# Reading an antibody interface on 5-carboxymethyl-2-hydroxymuconate Delta-isomerase

The starting design is an antibody Fv modelled against 5-carboxymethyl-2-hydroxymuconate Delta-isomerase from Gammaproteobacteria. Its light chain (LC) lies along a target helix, while its heavy chain (HC) covers the loop after that helix and a stretch near the target's N-terminus.

Target sequence: MPHFVIDCAQEVLEGRDQQAVLRALHQAALASGLFNEAAIKVRINSYATYLAGGSQDPFIHLFAHILDGRTADQRAELSKLMVAELTRLFPEVPKIAANVYEMSRQDYVSRQMLESGDGH

Starting design: VH: QVQLVQSGAEVKKPGSSVKVSCKASGYTFANYFTSWVRQAPGQGLEYLGIIFLKRNRINYNEKFKGRVTITADKSTSTAYMELSSLRSEDTAVYYCARGQGGPSGGPIDNDVWGQGTMVTVSS VL: DVVMTQSPLSLPVTLGQPASISCRSSQSLPPVLLSKILYWFQQRPGQSPRRLIYEGSNRDSGVPDRFSGSGSGTDFTLKISRVEAEDVGVYYCMQAYPGRLTFGQGTKLEIK

Co-folded model of the target and the binder:
């Protein structure tokens, strides 16, 4: 159930195979050792209109939304790994960052949880 | 056929400048990165700089910053490297190489190399 | 700055025997990424460098299967299972990150 949401300037994606970029980010998230592969979701939002530091220089930001229960060190290592992979994929983009949000297990529900009869 | 063809050998005096050209063919030049690497006689490979043609961003090796200028002309598919204030230790073969902007977002990987340009700096 | 350290620097090998070249990176990135930014090049006498291995272990097109790359953490290895006469030359490891190239010193492979 981890969600990796990439916001970027749309020109970052020009000439790129976006599915190959998503597969690379999926493999990096898997390599963290924190998640079951089937639970990982990765997606890109691109923006035609934006400012970064007052200009239209390109940027990439990754938001990781993961269930609570990981340590601060595990979250920091996850951020480092995802930024390092984005930097490898986009070495021409200087403004790359990521952060990790925690989702409360108490208010996270999936269809699978409801169908198993154990969702509440 | 993907190809990088470099300008001919040069003999230069100390204190002068040299400008090496690297003409690309068989691919869309503007979609790839171009790097410059040199090799002194009997020595290993040394990075000089790279140009990311899509956004015209340039990354130089700090050792050469201030002496190396990397440019490109997209209309002629040609990259250039200029080294100023030449010294005898700048005697080397200078290579250009293509970096891929491949399907996964294009790590720099030097998959195609030019034939090299010998630059000899002597009094 | 990142340093790539190769060993040995000189490698005399008998035809038909295996050869092994190691490369150590001083890069502090997560280990899984280190292999993704690691490359091996061959430079035959009088020729430009040629890419052999990309992203740690993938052979380039036209590279014989006797060449293999592997790695763990900061340590990487290029192996030639059976050295042939055409394998003479200098072998370089390289890492590319972030948009800079760092080469090892090179390993000169010669036939005894």
């Amino acid at each position: 159930m981890p969600h990796f949401v990439i916001d970027c300037a749309q020109e970052v994606l020009e000439g790129r195979d976006q599915q190959a970029v998503l597969r690379a980010l999926h493999q990096a998230a898997l390599a963290s050792g924190l998640f079951n592969e089937a639970a990982i979701k990765v997606r890109i939002n691109s923006y035609a209109t934006y400012l970064a530091g007052g200009s239209q220089d390109p940027f990439i930001h990754l938001f990781a939304h993961i269930l609570d229960g990981r340590t601060a060190d595990q979250r920091a290592e996850l951020s480092k790994l995802m930024v390092a992979e984005l930097t490898r994929l986009f070495p021409e983009v200087p403004k790359i960052a990521a952060n990790v949000y925690e989702m409360s297990r108490q208010d996270y529900v999936s269809r699978q949880m409801l169908e198993s009869g154990d969702g509440h | 056929q993907v190809q990088l063809v470099q300008s001919g050998a040069e003999v230069k005096k100390p204190g002068s400048s040299v400008k090496v050209s690297c003409k690309a063919s068989g691919y869309t030049f503007a979609n790839y990165f171009t790097s410059w690497v040199r090799q002194a006689p009997g020595q290993g490979l040394e990075y000089l700089g790279i140009i990311f043609l899509k956004r015209n961003r340039i990354n130089y090796n700090e050792k050469f910053k201030g002496r190396v200028t990397i440019t490109a002309d997209k209309s002629t598919s040609t990259a250039y490297m200029e080294l100023s204030s030449l010294r005898s230790e700048d005697t080397a073969v200078y290579y250009c190489a293509r970096g891929q902007g491949g399907p996964s977002g294009g790590p720099i990987d030097n998959d195609v190399w030019g034939q090299g340009t010998m630059v000899t700096v002597s009094s | 700055d990142v340093v790539m350290t190769q060993s040995p620097l000189s490698l005399p090998v008998t035809l038909g025997q295996p050869a092994s070249i190691s490369c150590r990176s001083s890069q502090s990135l997560p280990p899984v990424l280190l292999s993704k930014i690691l490359y091996w090049f061959q430079q035959r006498p009088g020729q430009s460098p040629r890419r052999l291995i990309y992203e740690g272990s993938n052979r380039d097109s036209g590279v014989p299967d006797r060449f293999s790359g592997s790695g763990s953490g900061t340590d990487f290895t290029l192996k030639i299972s059976r050295v042939e006469a055409e394998d003479v030359g200098v072998y370089y490891c390289m890492q590319a990150y972030p948009g800079r190239l760092t080469f090892g010193q090179g390993t000169k492979l010669e036939i005894k």

Numbering is sequential along each chain, and binder residues carry an HC or LC label. Nothing here is measured in a lab: the structures are computed, and each effect is judged from the predicted interface.

On the helix, LC Tyr97 hydrogen-bonds to the backbone of target Ala84 and rests against target Ala84, Thr87 and Arg88. LC Lys36 forms a salt bridge with target Glu85, as LC Glu55 does with target Arg88. In the following loop, target Pro91 meets HC Phe33 and target Glu92 meets HC Phe52. Each design is made from and compared with the baseline, the best design so far, which is initially this one.

## The helix and the neighbouring loops

What happens when LC Tyr97Asp puts a short acidic side chain in CDR-L3?

Prediction: The mutation is harmful, and the baseline stands. Aspartate loses the hydrogen bond to target Ala84 and the packing along the helix, making no stable contact in their place. It is probably too short to span the gap that tyrosine fills.

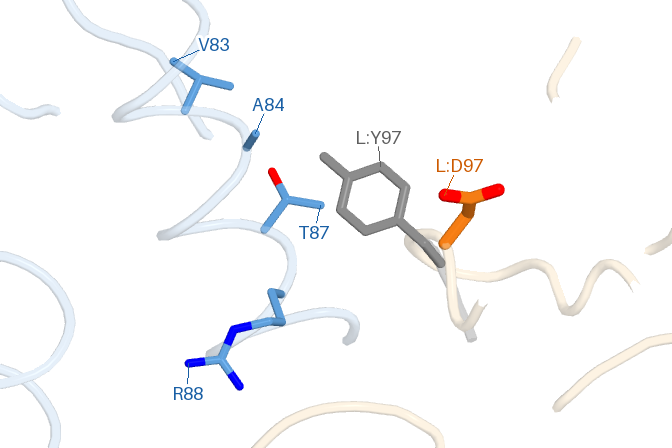
LC Tyr97Asp, with the old side chain gray, the new one orange, and target Val83, Ala84, Thr87 and Arg88 blue. Throughout, dashed lines are the polar contacts of just the one model drawn; some don't hold up in repeat predictions, and the text doesn't count them.

How does the interface take HC Phe52Tyr in CDR-H2 together with LC Lys36Trp in CDR-L1?

Prediction: This pair is very harmful and is dropped. In the baseline, HC Phe52 lies against target Glu92 and LC Lys36 pairs with target Glu85. Tryptophan cannot supply that positive charge, and tyrosine adds a hydroxyl to accommodate. The design has no reliably predicted placement, however, so its contacts and each mutation's share of the harm are unknown.

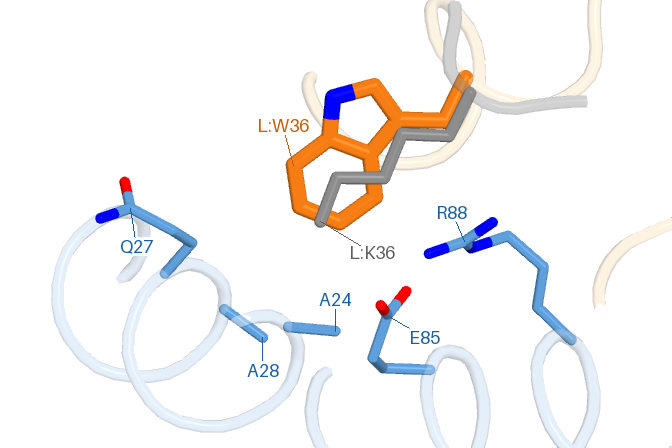
LC Lys36Trp, shown with target Ala24, Gln27, Ala28, Glu85 and Arg88.

What do HC Gly101Asp and HC Pro107Leu do in CDR-H3?

Prediction: Together they are harmless but bring no gain, so neither is kept. The aspartate forms a salt bridge with target Arg16 where glycine has no lasting contact, and the leucine only grazes target Arg88, as proline does. HC Phe33 loses target Pro91, and HC Arg55 comes near the like-charged target Arg16, which may offset the new bridge.

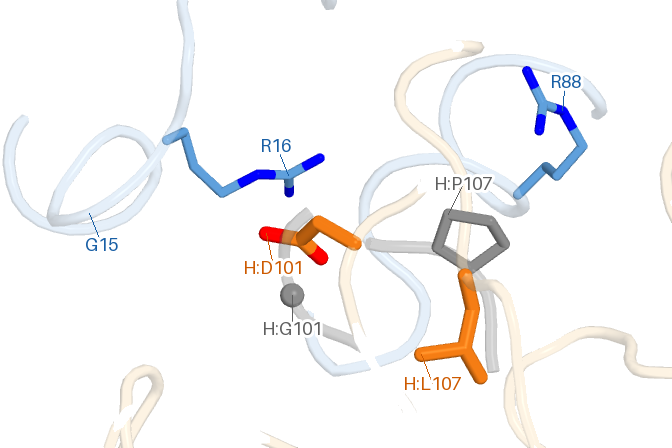
HC Gly101Asp and HC Pro107Leu, with target Gly15, Arg16 and Arg88.

What about a neutral polar side chain facing the helix, with LC Tyr97Gln?

Prediction: Glutamine is harmful here, and tyrosine stays. Although an amide can donate hydrogen bonds, this one keeps neither the bond to target Ala84 nor the packing on target Thr87 and Arg88. Polarity alone appears insufficient without the ring's reach and flat surface.

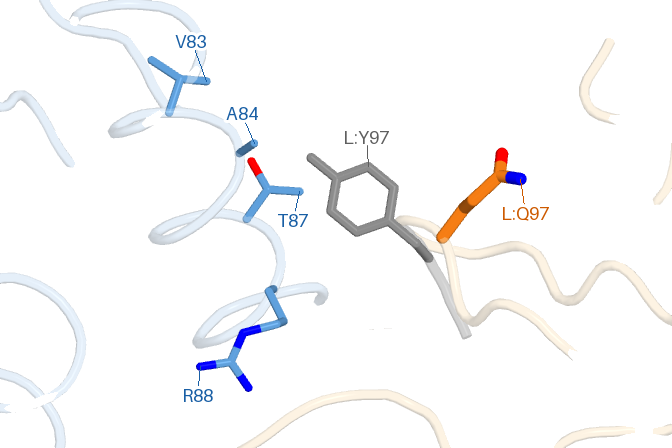
LC Tyr97Gln beside target Val83, Ala84, Thr87 and Arg88.

How do two hydrophobic swaps, HC Phe52Leu and LC Ile37Leu, fare together?

Prediction: The combination is very harmful, leaving the baseline unchanged. The original residues touch target Glu92 and Arg88, respectively, but the new complex is too uncertain to show what replaces those contacts. Since both sites stay hydrophobic, shape may matter at one or both.

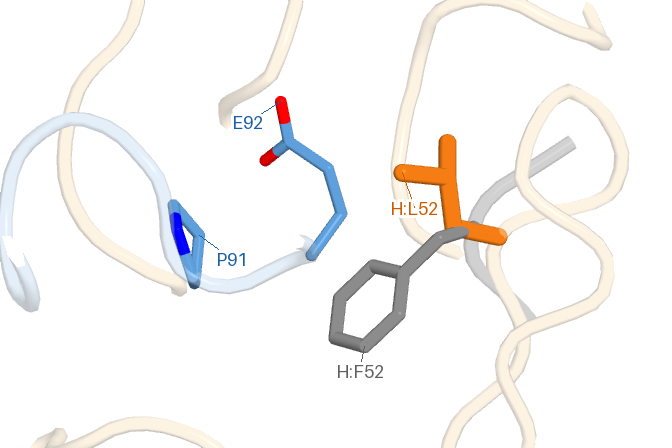
HC Phe52Leu beside target Pro91 and Glu92.

Does a longer side chain in CDR-H3, from HC Ser104Met, make a difference?

Prediction: It is harmless, about level with the baseline, and is not carried forward. Serine sits against target Ala20, whereas methionine only brushes it, so the extra hydrophobic length seems to find no pocket. Elsewhere, HC Arg57 gains a hydrogen bond to the backbone of target Pro91, and HC Pro103 loses target Asp17.

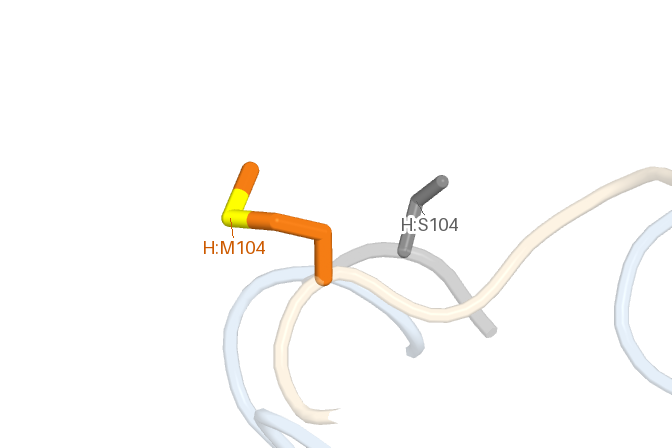
HC Ser104Met, with the old binder overlaid on the new pose and no target residue near enough to draw.

## CDR-L3 and CDR-L1 along the helix

What follows from LC Pro98Ala, next door to LC Tyr97?

Prediction: This mutation is helpful, and the design becomes the baseline. Proline and alanine both make only glancing contact with target Thr87 and Pro91, so the contacts do not explain the gain. Removing proline's backbone constraint may let CDR-L3 settle more comfortably.

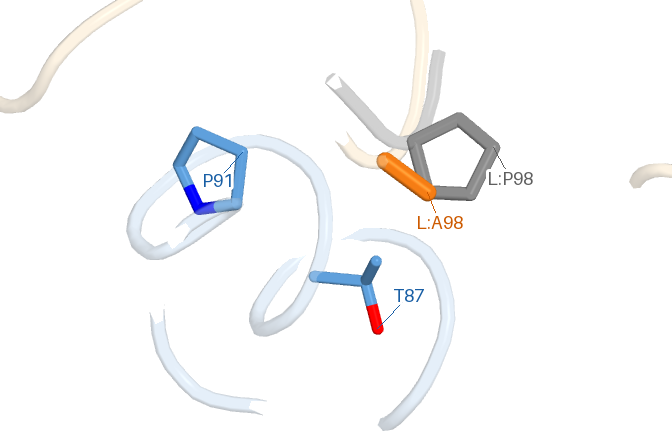
LC Pro98Ala beside target Thr87 and Pro91.

What if tyrosine enters both CDR-H1 and CDR-L1, through HC Phe33Tyr and LC Lys36Tyr?

Prediction: The result is very harmful, and both are discarded. HC Tyr33 gives up phenylalanine's packing on target Pro91 and merely skims target Arg16 and Glu92. LC Tyr36 still leans on target Arg88 but lacks lysine's salt bridge to target Glu85. Either loss could matter, and this design cannot separate them.

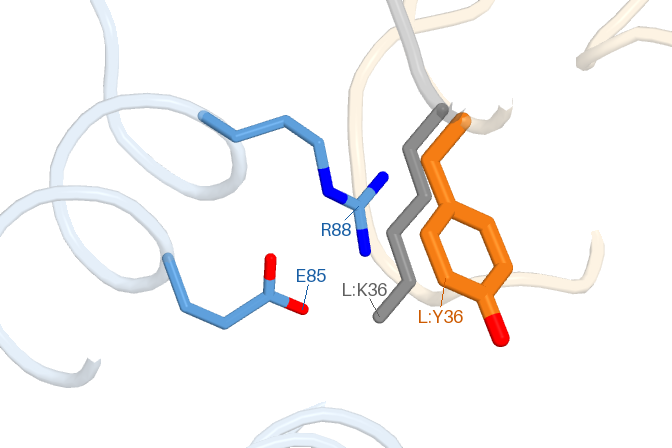
LC Lys36Tyr beside target Glu85 and Arg88.

How does a purely hydrophobic side chain do against the helix, with LC Tyr97Leu?

Prediction: Leucine is very harmful and is not kept. It still touches target Thr87 and Arg88 but loses both the packing and the hydrogen bond at target Ala84. HC Arg57 also loses its bond to the backbone of target Glu92. Aspartate, glutamine and leucine all miss target Ala84, which suggests that reaching it matters.

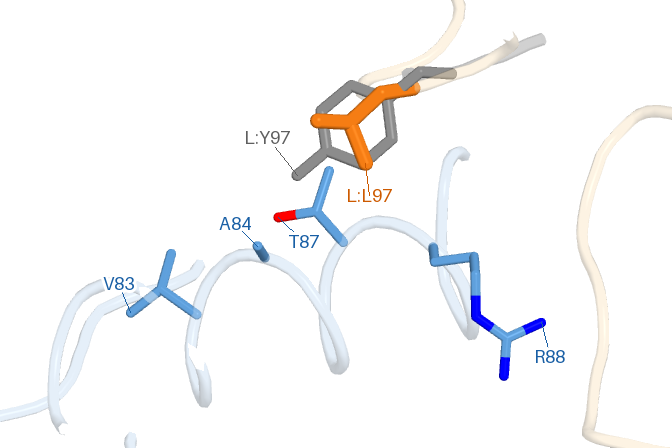
LC Tyr97Leu beside target Val83, Ala84, Thr87 and Arg88.

What comes of adding aromatic bulk with LC Pro30Phe and LC Tyr97Trp?

Prediction: The two are very harmful together, so the baseline holds. Phenylalanine keeps proline's contact with target Leu81 but not with target Lys80. Tryptophan covers target Ala84 and Thr87, yet loses the hydrogen bond and the contact with target Arg88. This fits a need for tyrosine's geometry, although LC Phe30 may share the blame.

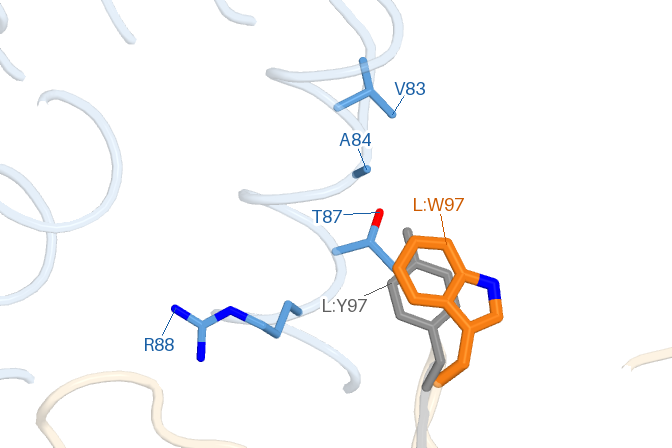
LC Tyr97Trp beside target Val83, Ala84, Thr87 and Arg88.

Where does LC Ile37Met lead when combined with LC Ala98Pro, which restores the starting proline?

Prediction: This combination is very harmful, and LC Ile37 and LC Ala98 remain. Methionine meets target Arg88 as isoleucine does, and proline presses more closely on target Thr87 than alanine. The neighbouring LC Tyr97, however, loses its bond to target Ala84 and its packing on target Arg88. The earlier result for LC Pro98Ala suggests that proline accounts for some of the harm, but methionine may add to it.

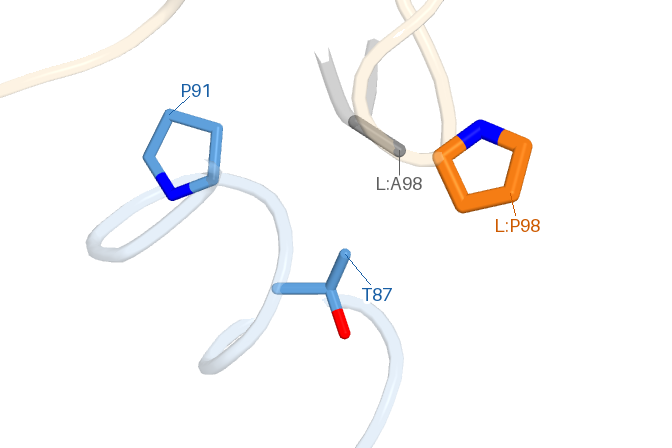
LC Ala98Pro beside target Thr87 and Pro91.

## Around target Pro91 and Glu92

What is the effect of exchanging one positive residue for another in CDR-H2, with HC Arg57Lys?

Prediction: The exchange is harmless, with too little change to replace the baseline. Arginine here hydrogen-bonds to the backbone of target Glu92 and lies against target Glu92 and Pro94. Lysine retains only the packing on target Glu92, and HC Ile108 loses target Pro91. Arginine's hydrogen bond therefore seems dispensable.

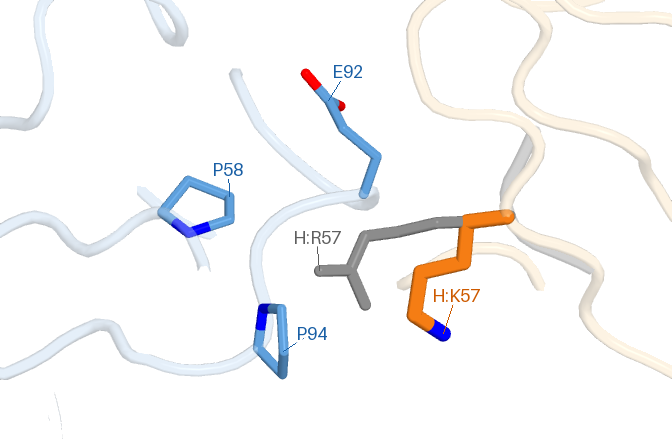
HC Arg57Lys, shown with target Pro58, Glu92 and Pro94.

How does CDR-L3 respond to the larger side chains of LC Ala98His and LC Gly99Val?

Prediction: They are very harmful as a pair and are set aside. In the baseline, alanine lightly touches target Thr87 and Pro91, and glycine just reaches target Pro91. The mutated antibody cannot be placed with confidence, so crowding or a changed loop shape is only a possible explanation.

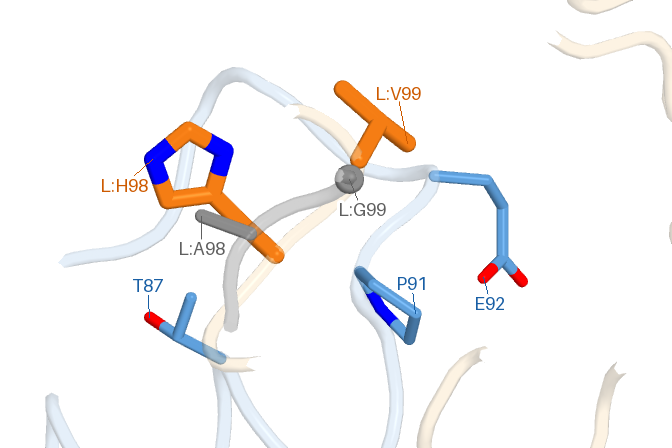
LC Ala98His and LC Gly99Val, with target Thr87, Pro91 and Glu92.

What happens when HC Arg57Phe and HC Gly101Ile make two heavy-chain loops more hydrophobic?

Prediction: The pair is helpful, and both join the baseline. Phenylalanine gives up arginine's hydrogen bond and its contact with target Pro94, and lies against target Pro91 and Glu92. Isoleucine reaches target Arg16, which glycine does not. HC Gly105 also gains a backbone hydrogen bond to target Arg16 and HC Pro107 meets target Leu89, while HC Phe52 and HC Ile108 lose target Pro91. Aromatic rings pack well on proline, and arginine's stem offers nonpolar surface, so either mutation could contribute.

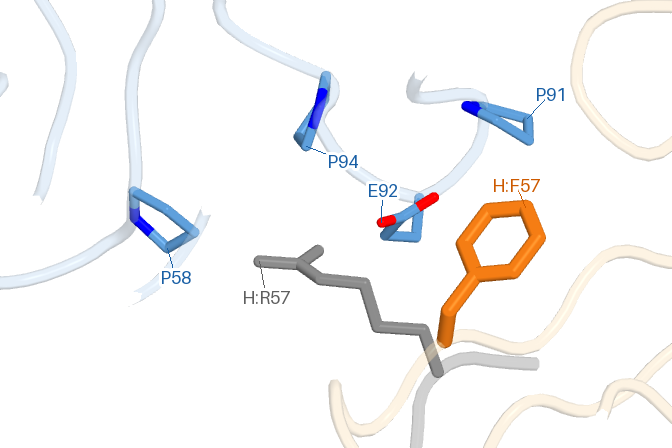
HC Arg57Phe, shown with target Pro58, Pro91, Glu92 and Pro94.

## CDR-H3 and the adjacent light-chain loops

What do the tryptophans of HC Pro103Trp and HC Gly105Trp bring to CDR-H3?

Prediction: Their joint effect is harmful, so neither is kept. HC Trp103 settles on target Leu89, whereas proline only grazes target Ala20. HC Trp105 loses glycine's backbone bond to target Arg16 and scarcely reaches target Asp17. HC Ile101 and HC Pro107 also lose target Arg16 and Leu89, respectively, suggesting that the bulk rearranges the loop.

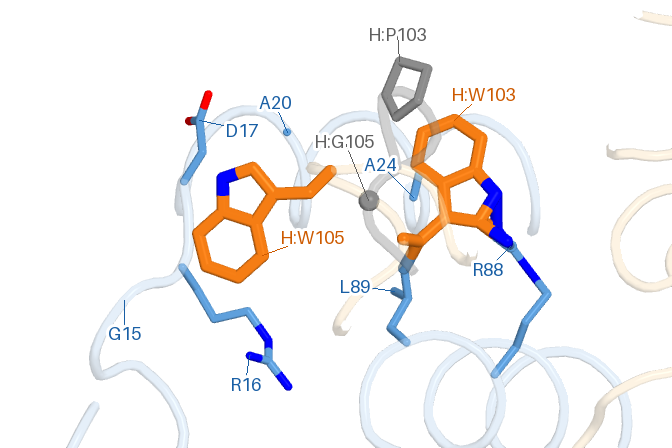
HC Pro103Trp and HC Gly105Trp, with the old binder overlaid on the new pose and target residues including Arg16, Asp17, Ala20 and Leu89.

How does HC Asp109Tyr in CDR-H3 fare alongside LC Leu33Ile in CDR-L1?

Prediction: Together they are helpful, giving a new baseline. Tyrosine brushes target Pro91, where aspartate has no stable contact. Isoleucine keeps leucine's packing on target Ala84 and Glu85 but lets go of target Leu81. Elsewhere, HC Ser104 gains a hydrogen bond to target Arg88, and LC Pro30 loses target Ala84. The benefit may come indirectly through loop positioning, and neither mutation can be credited alone.

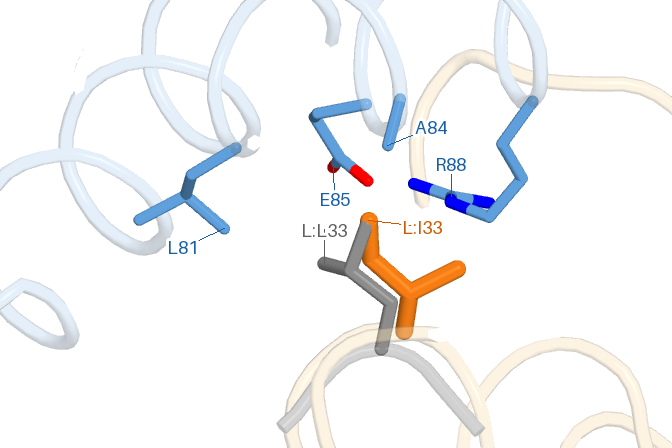
LC Leu33Ile, shown with target Leu81, Ala84, Glu85 and Arg88.

What results from making the light chain more polar with LC Ile37Thr and LC Gly99Arg?

Prediction: These mutations are harmful together, and the baseline is retained. The smaller threonine loses isoleucine's hold on target Arg88, while arginine rests on target Pro91, which glycine hardly touches. HC Arg55 gains a salt bridge to target Glu92 and a bond to the backbone of target Glu14, but approaches the like-charged target Arg16. HC Phe33 and HC Phe52 lose target Pro91 and Glu92, respectively, so lost packing may outweigh the new polar contacts.

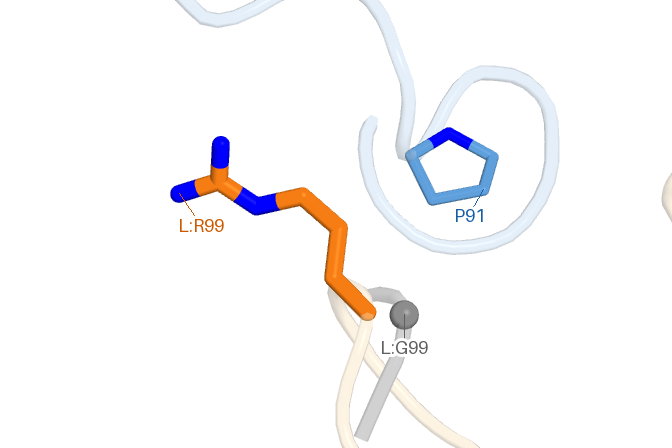
LC Gly99Arg beside target Pro91.

## The whole interface

The best design carries HC Arg57Phe, HC Gly101Ile, HC Asp109Tyr, LC Leu33Ile and LC Pro98Ala. It is predicted to be far better than the starting design, and its interface is modelled with confidence.

Best design: VH: QVQLVQSGAEVKKPGSSVKVSCKASGYTFANYFTSWVRQAPGQGLEYLGIIFLKRNFINYNEKFKGRVTITADKSTSTAYMELSSLRSEDTAVYYCARGQIGPSGGPIYNDVWGQGTMVTVSS VL: DVVMTQSPLSLPVTLGQPASISCRSSQSLPPVILSKILYWFQQRPGQSPRRLIYEGSNRDSGVPDRFSGSGSGTDFTLKISRVEAEDVGVYYCMQAYAGRLTFGQGTKLEIK

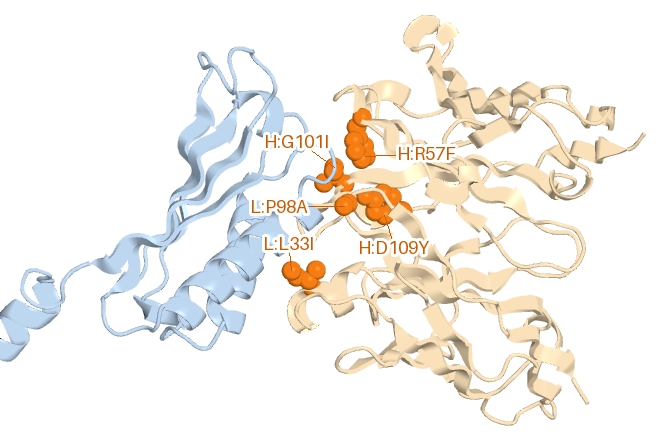
The whole final complex, with the target pale blue, the binder pale orange and the side chains that differ from the start as orange spheres.

Along the target helix, the predictions favor tyrosine at LC 97, where it combines packing with a hydrogen bond to the backbone of target Ala84. Every replacement tried loses that bond and fares worse. They also favor alanine over proline at LC 98. With less certainty, because the evidence comes from paired mutations, they support LC Lys36 opposite target Glu85, LC Ile37 against target Arg88, and glycine at LC 99. LC Glu55 keeps its salt bridge to target Arg88, though its importance is untested.

Around target Pro91 and Glu92, the favored surface is aromatic, with phenylalanine at HC 33, HC 52 and HC 57. Near target Arg16, it combines hydrophobic HC Ile101 with the backbone of HC Gly105. HC Tyr109 and LC Ile33 are favored as a pair.

The predictions argue against replacing LC Tyr97, enlarging LC 98 and LC 99 together, or loading the middle of CDR-H3 with tryptophans. They also give reason to check even conservative swaps, and to weigh any new salt bridge against the packing lost around it.